Reshaping a minibinder against a RelE/ParE family toxin

The surface that the binder covered ran from the edge of a small sheet along two helices, mixing hydrophobic patches with basic side chains. It belonged to a type II toxin-antitoxin system toxin of the RelE/ParE family, from Eubacteriales. All structures and outcomes here were computed, so the verdicts on binding describe predicted interfaces that no experiment has checked.

Target sequence: MTYKIKYLPLAVQDLNDIARYLSGFYPKTARRVLKEMREKITKLGDTPRMCEVYALDPTYRKLVADQYLVFYHVNENIKVVEIHRVLRGSWNLPQYLE

Starting binder: DQKYYDQEEIDIIFEFIEKILEIEEAIREAKKKGGDSGEEVEKFKKRLEMLMKKLEDFLRRLLQ

This is the structural model for those sequences.
Amino acid sequence: MTYKIKYLPLAVQDLNDIARYLSGFYPKTARRVLKEMREKITKLGDTPRMCEVYALDPTYRKLVADQYLVFYHVNENIKVVEIHRVLRGSWNLPQYLE
Amino acid sequence: DQKYYDQEEIDIIFEFIEKILEIEEAIREAKKKGGDSGEEVEKFKKRLEMLMKKLEDFLRRLLQ
């Protein structure tokens, strides 16, 4: 019933980079954004398909958290939500998704 | 063959990140009181460096 959440190492690196970037300029925002992301990602375990499919590469779904997008796959075979990247919505996204 | 972090590992990673953010906030507060090179600022900076190294080592071990 509830899917497990697993993170790709690159997604963890994305999160760390975001935390350090925001902490340098907007420390309260850094804590708030990371908390929001964690809470929203956790909800994917109960509703893995609630977020829209990414039109440019439909193997991904995208979760919006503040100015960031969390790209993930739903692996039905093992009932896992795989978190692949956390990227800024303003980026040229295809070059970061492969 | 792709290594993923599970929820227990992620919880530990987020705890490290939260502590790092707390120390960065403490550094900013200490700078307001004692300036950029005060004794408290340097103490917190050393703690920050140690935590960042521990997180990096933790992540590396999990990918092995």
């Amino acid at each position: 019933m509830t899917y497990k959440i697993k993170y790709l190492p690159l997604a963890v690196q994305d999160l760390n980079d975001i935390a350090r970037y925001l902490s340098g300029f907007y420390p309260k925002t850094a804590r708030r954004v990371l908390k929001e992301m964690r809470e929203k990602i956790t909800k994917l375990g109960d509703t893995p398909r609630m977020c829209e499919v990414y039109a440019l590469d439909p193997t991904y779904r995208k979760l919006v958290a503040d100015q960031y997008l969390v790209f993930y796959h739903v692996n039905e075979n093992i009932k896992v939500v795989e978190i692949h990247r956390v990227l800024r919505g303003s980026w040229n996204l295809p070059q970061y998704l492969e | 063959d792709q290594k993923y972090y599970d929820q227990e590992e992620i919880d530990i990673i987020f705890e490290f990140i939260e502590k790092i953010l707390e120390i960065e906030e403490a550094i900013r507060e200490a700078k307001k009181k004692g300036g950029d090179s005060g004794e408290e600022v340097e103490k917190f900076k050393k703690r920050l460096e140690m935590l960042m190294k521990k997180l990096e080592d933790f992540l590396r071990r999990l990918l092995q």

The binder had 64 residues, with an opening loop and two helices. Each trial made one or more replacements in the running best and was compared with it.

Trial 1 was Y4W, in the binder's loop, where tyrosine lay against target K6, Y7, L8 and E82 and hydrogen-bonded to E82. The modelled interface held level. Tryptophan added target H84 but lost the hydrogen bond, perhaps an even exchange.

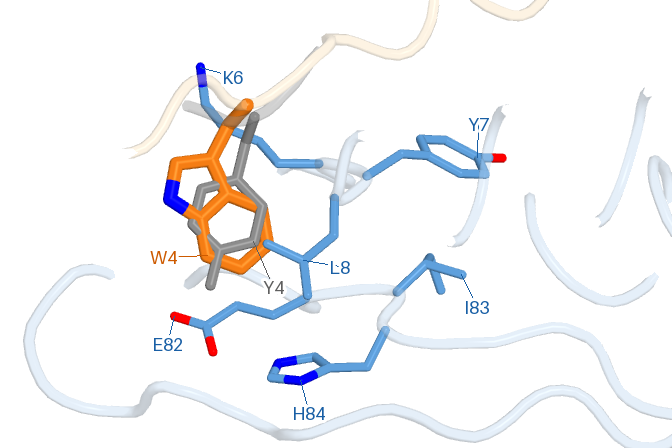
Y4W near target K6, Y7, L8, E82 and H84, with the old side chain gray, the new one orange and target residues blue. Here and below, any dashes link polar atoms that lie close in one sampled model; the description keeps to bonds found in a majority of the models.

Trial 2 tried K3M/Y4D/Y5D in the same loop. Binder K3 grazed the target, Y4 covered the sheet edge, and Y5 touched target P9 and V12 while pairing its backbone with target Y7. The combination was predicted to impair binding. No reliable pose emerged, possibly because two small acids suited a partly hydrophobic patch poorly.

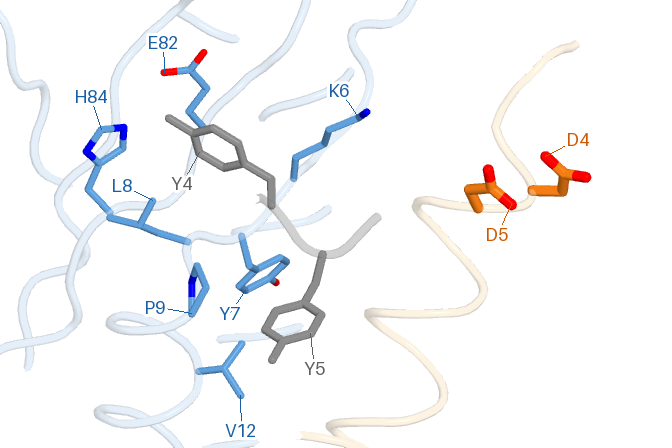
Y4D/Y5D, laid onto the earlier pose, near target K6, Y7, L8, P9, V12 and E82.

Trial 3 moved to the first helix with D11Q/F14I/E18Q. Binder D11 and E18 formed salt bridges with target R38 and R31 respectively, and F14 leaned on R38. The modelled interface deteriorated sharply. The binder could not be placed with confidence; removing two charges opposite arginines was a plausible cause, though the lost ring may have contributed.

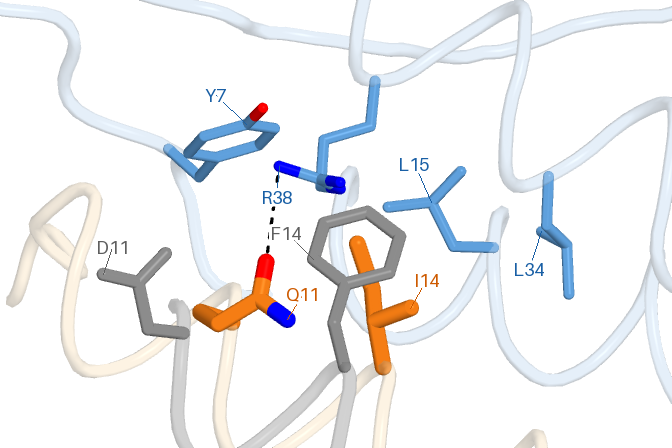
D11Q/F14I near target Y7, L15, L34 and R38.

Trial 4 made F14W alone, enlarging the ring beside target R38. Predicted binding was essentially unchanged. Tryptophan touched target L15, L34 and R38 and hydrogen-bonded to target Y7, so there was apparently room, but no reward for filling it.

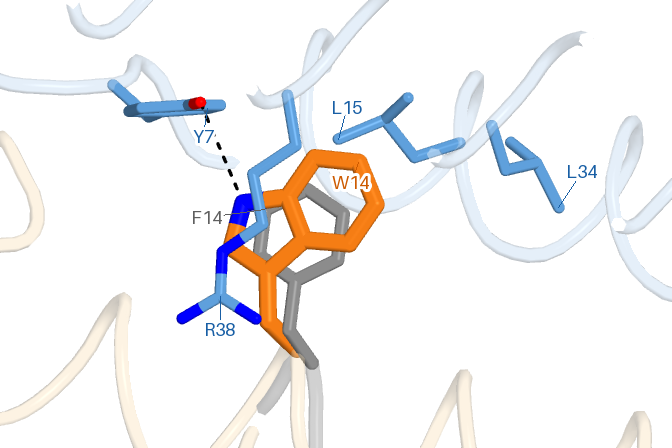
F14W among target Y7, L15, L34 and R38.

Trial 5 combined K3V/I10F/D11W. Besides the lightly engaged K3, it replaced binder I10, which rested on target Y7, and D11, the partner of target R38. This variant was far inferior by the score. Its pose was uncertain, and crowding or the lost charge could have been responsible.

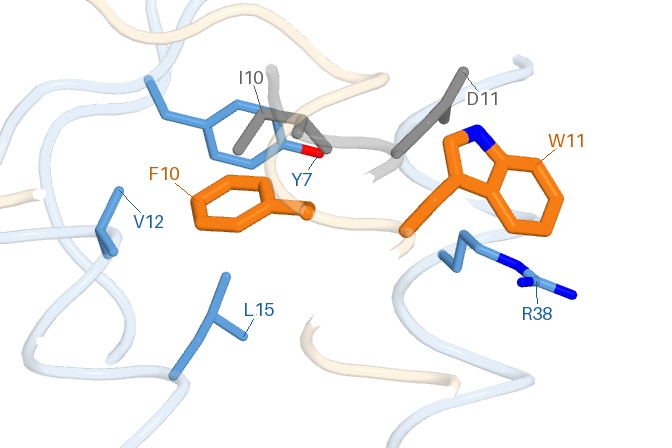
I10F/D11W near target Y7, V12, L15 and R38.

Trial 6 trimmed the first-helix side chain on target Y7 by one carbon, with I10V. The modelled interface improved, and this became the running best. Valine still touched target Y7, while binder Q7 gained packing and a hydrogen bond there, and binder L21 reached target P27. Binder Y4 and I13 lost contact with target Y7 and V12 respectively. The smaller side chain may have let the helix settle differently.

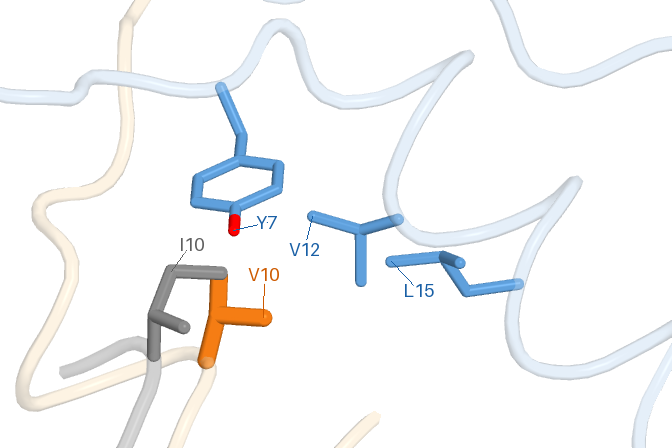
I10V beside target Y7, V12 and L15.

Trial 7 introduced I17Q/E22I farther along that helix, where I17 touched target A19 and E22 formed a salt bridge with target R31. The pair was predicted to improve binding greatly, and both were carried forward. Glutamine kept the A19 contact and hydrogen-bonded to target N16 and R20, while isoleucine lay against R31. Binder E24 and E25 gained contact with target P27, although binder E56 lost its salt bridge to R20. An amide probably suited those polar neighbours, and arginine's long stem can accept hydrophobic packing, but neither replacement was tested alone.

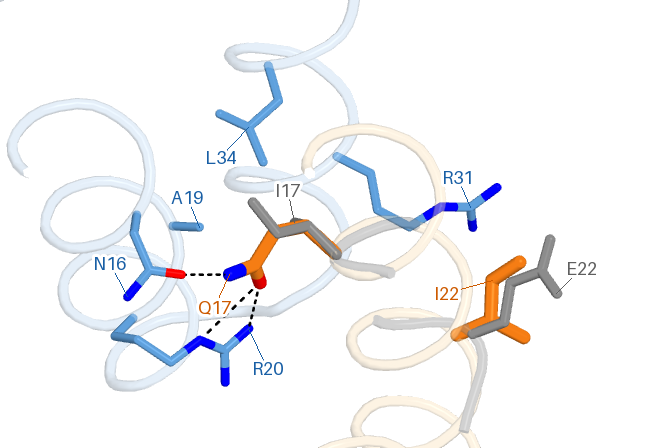
I17Q/E22I with target N16, A19, R20, R31 and L34.

Trial 8, E15W, replaced a first-helix glutamate that paired with target R38. By the score, the two designs were about equal. Tryptophan found no lasting contact, suggesting that this salt bridge was dispensable, perhaps because binder D11 also served R38.

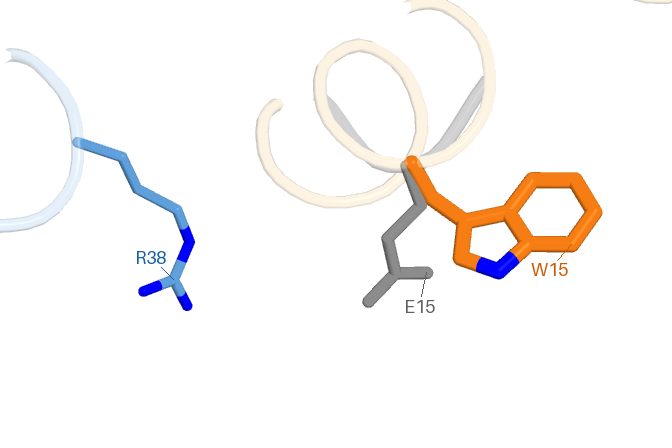
E15W near target R38.

Trial 9 was K3Q, at a loop lysine now resting on target P9. The modelled interface neither improved nor deteriorated. Glutamine made the same contact, which seemingly needed no charge.

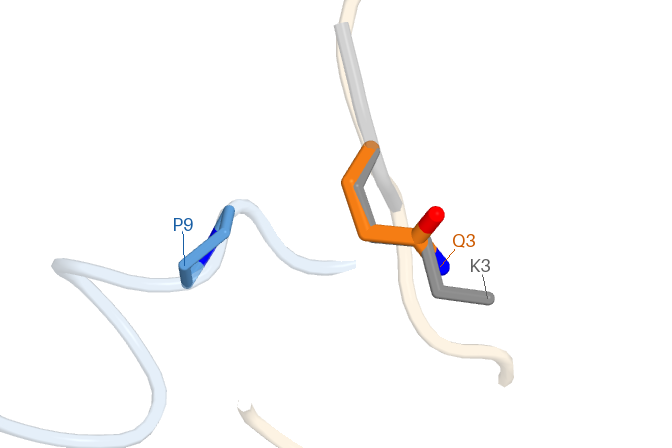
K3Q beside target P9.

Trial 10 tested Q7M/F14V/E29I in the first helix. Binder Q7 hydrogen-bonded to target Y7 and, backbone to backbone, to target I5. Binder F14 now lay on target L15, L34 and R38, and E29 only brushed target Y26. The result was inferior by the score. Methionine touched target I5 and T42 without those hydrogen bonds, and the other two new residues made no stable contact. Binder E15 and E18 also lost their salt bridges, so the cost may have been spread along the helix.

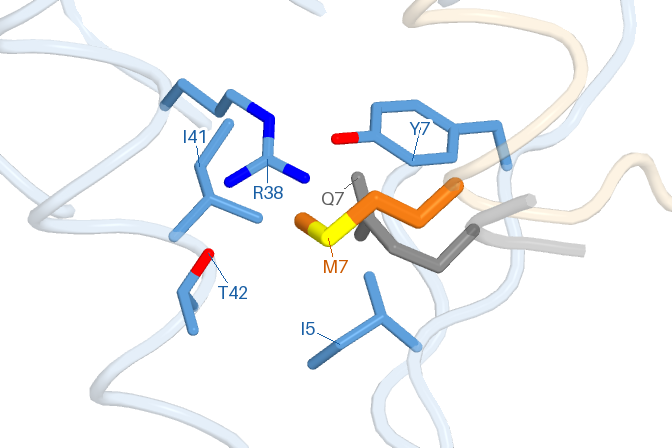
Q7M near target I5, Y7, R38, I41 and T42.

Trial 11 brought together F14W/E15D/K43R. Binder F14 sat on its hydrophobic patch, E15 paired with target R38, and K43, in the second helix, had no regular partner. Predicted binding stayed about where it was. Tryptophan added target M37, aspartate kept the salt bridge and arginine remained unengaged, while binder Q7 left target Y7. These conservative replacements seemingly preserved what mattered.

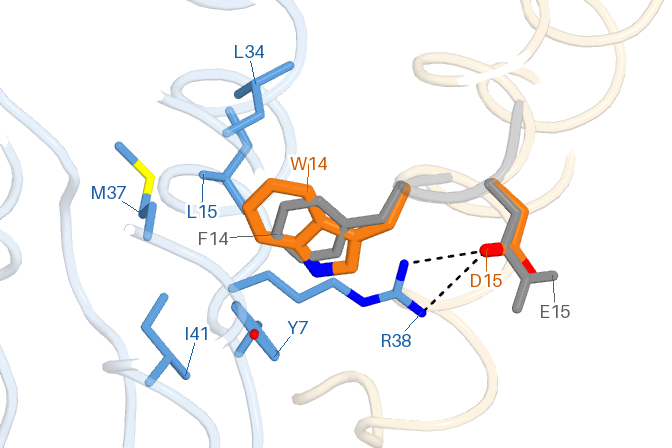
F14W/E15D near target L15, L34, M37 and R38.

Trial 12 was E15Y/E25Y. Binder E15 paired with target R38, while E25, in the same helix, touched target P27 and formed salt bridges with target K28 and R31. A large deterioration of the modelled interface followed. Neither tyrosine held a contact, and binder Q7 lost its pairing with target I5. Since E15W had been tolerated, losing E25 was the likelier cause, though it was not isolated.

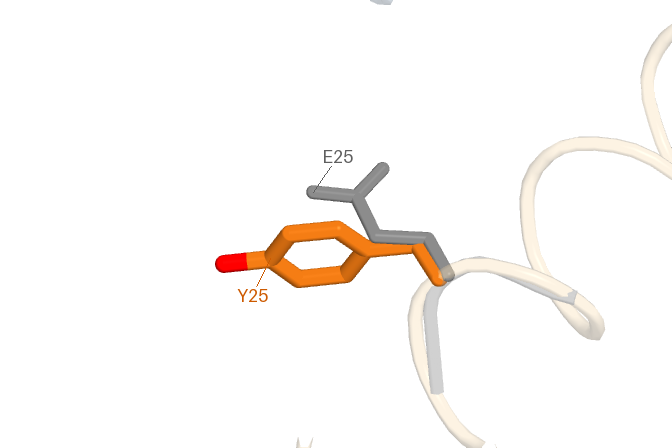
E25Y, with the old binder laid onto the new pose and no target residue close enough to draw.

Trial 13 turned to the second helix with L55H/L63F. Binder L55 skimmed target N16, and L63 covered target P9 and V12. The score showed no real difference. Both new residues kept much the same contacts, suggesting some latitude at these positions.

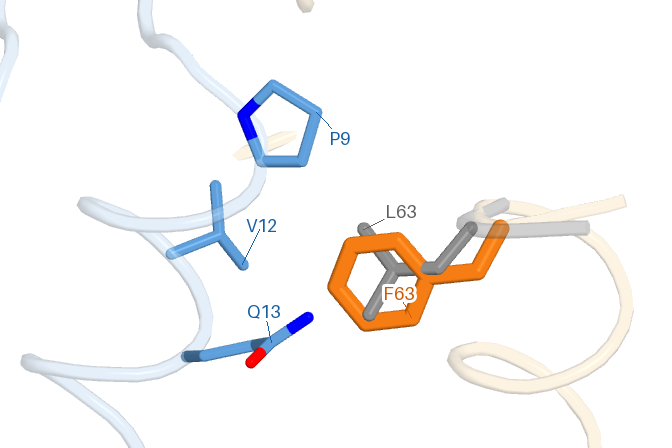
L63F beside target P9, V12 and Q13.

Trial 14 paired K3Y/F14Q, replacing the binder's lysine on target P9 and its ring on target L15, L34 and R38. The modelled interface came out about the same. Both new side chains made only glancing contact, and binder Q7 moved from target I5 to R38. The contacts did not readily explain this tolerance, which cautioned against blaming position 14 alone for earlier losses.

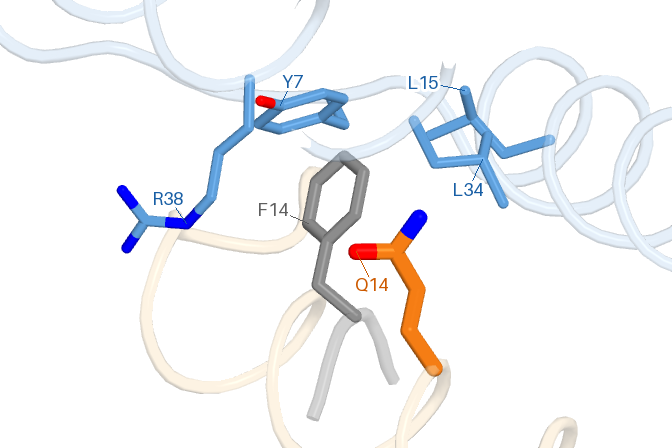
F14Q near target Y7, L15, L34 and R38.

Trial 15 made Y4L/Y5I/E9K. Binder Y4 lay on target K6, L8 and E82, hydrogen-bonding to E82; Y5 touched target P9 and V12 and paired with the backbone of target Y7; and E9, in the first helix, had no settled contact. The variant was superior by the score and became the running best. Leucine kept the packing without the hydrogen bond, isoleucine kept P9 and the backbone pairing, and lysine stayed unengaged. Binder D6 gained a salt bridge to target K6, and binder Q7 exchanged target Y7 for a hydrogen bond to target T42. Compact hydrophobic residues may have seated the loop better, but the credit could not be divided.

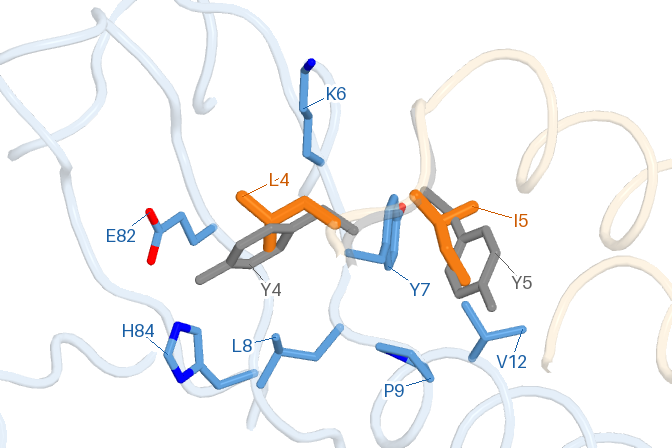
Y4L/Y5I against target K6, Y7, L8, P9, V12 and E82.

Trial 16, E18D, shortened a first-helix acid that lay against target R31 and formed a salt bridge with it. Predicted binding hardly moved. Aspartate kept the bridge, although binder E25 lost its own to R31, so charge seemed to matter more than length at position 18.

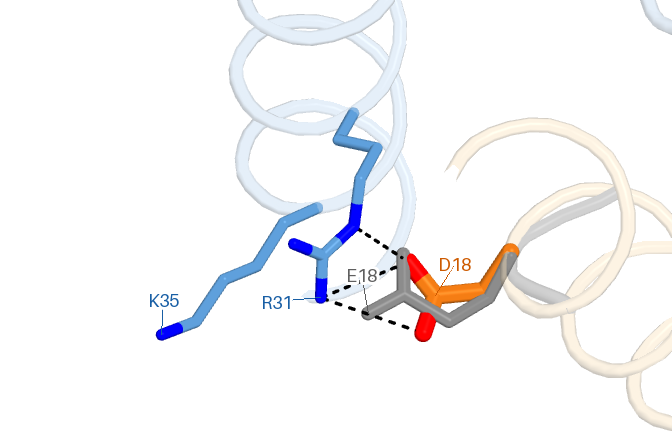
E18D near target R31 and K35.

The overall best came from trial 15. It carried Y4L/Y5I/E9K/I10V/I17Q/E22I, had a confidently predicted interface and was far superior to the start by the score.

Final binder: DQKLIDQEKVDIIFEFQEKILIIEEAIREAKKKGGDSGEEVEKFKKRLEMLMKKLEDFLRRLLQ

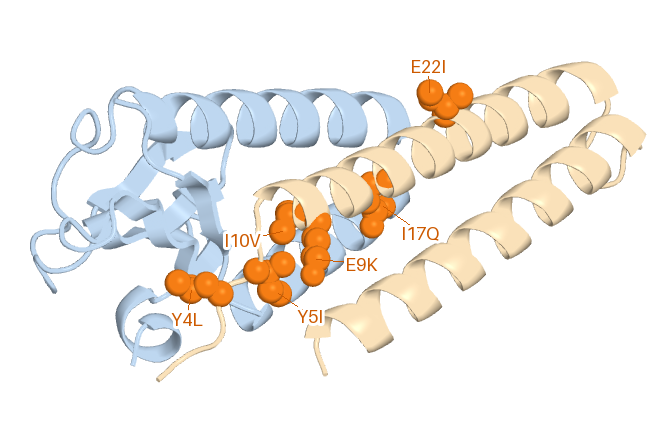
The final complex, with the target pale blue, the binder pale orange and side chains that differ from the start as orange spheres.

Against this target, the predictions favored a binder loop paired with the backbone of target Y7, with compact hydrophobic side chains at binder positions 4 and 5 over target L8 and P9. In the first helix they favored a small valine at 10 against target Y7, and glutamine at 17, bonding to target N16 and R20, together with isoleucine at 22 on target R31. Acids at binder 11, 18 and 25 appeared worth keeping opposite target R38, R31 and K28, and binder L21 supplied packing around target P27 and A30. Binder positions 3, 14, 15 and 63 allowed some variety, although extra aromatic bulk brought no predicted gain. The things to avoid, each seen only in combined replacements, were aspartates at binder 4 and 5, large rings at 10 and 11, trimming 14 to valine while removing glutamine 7, and stripping several acids from the face that met the target's arginines.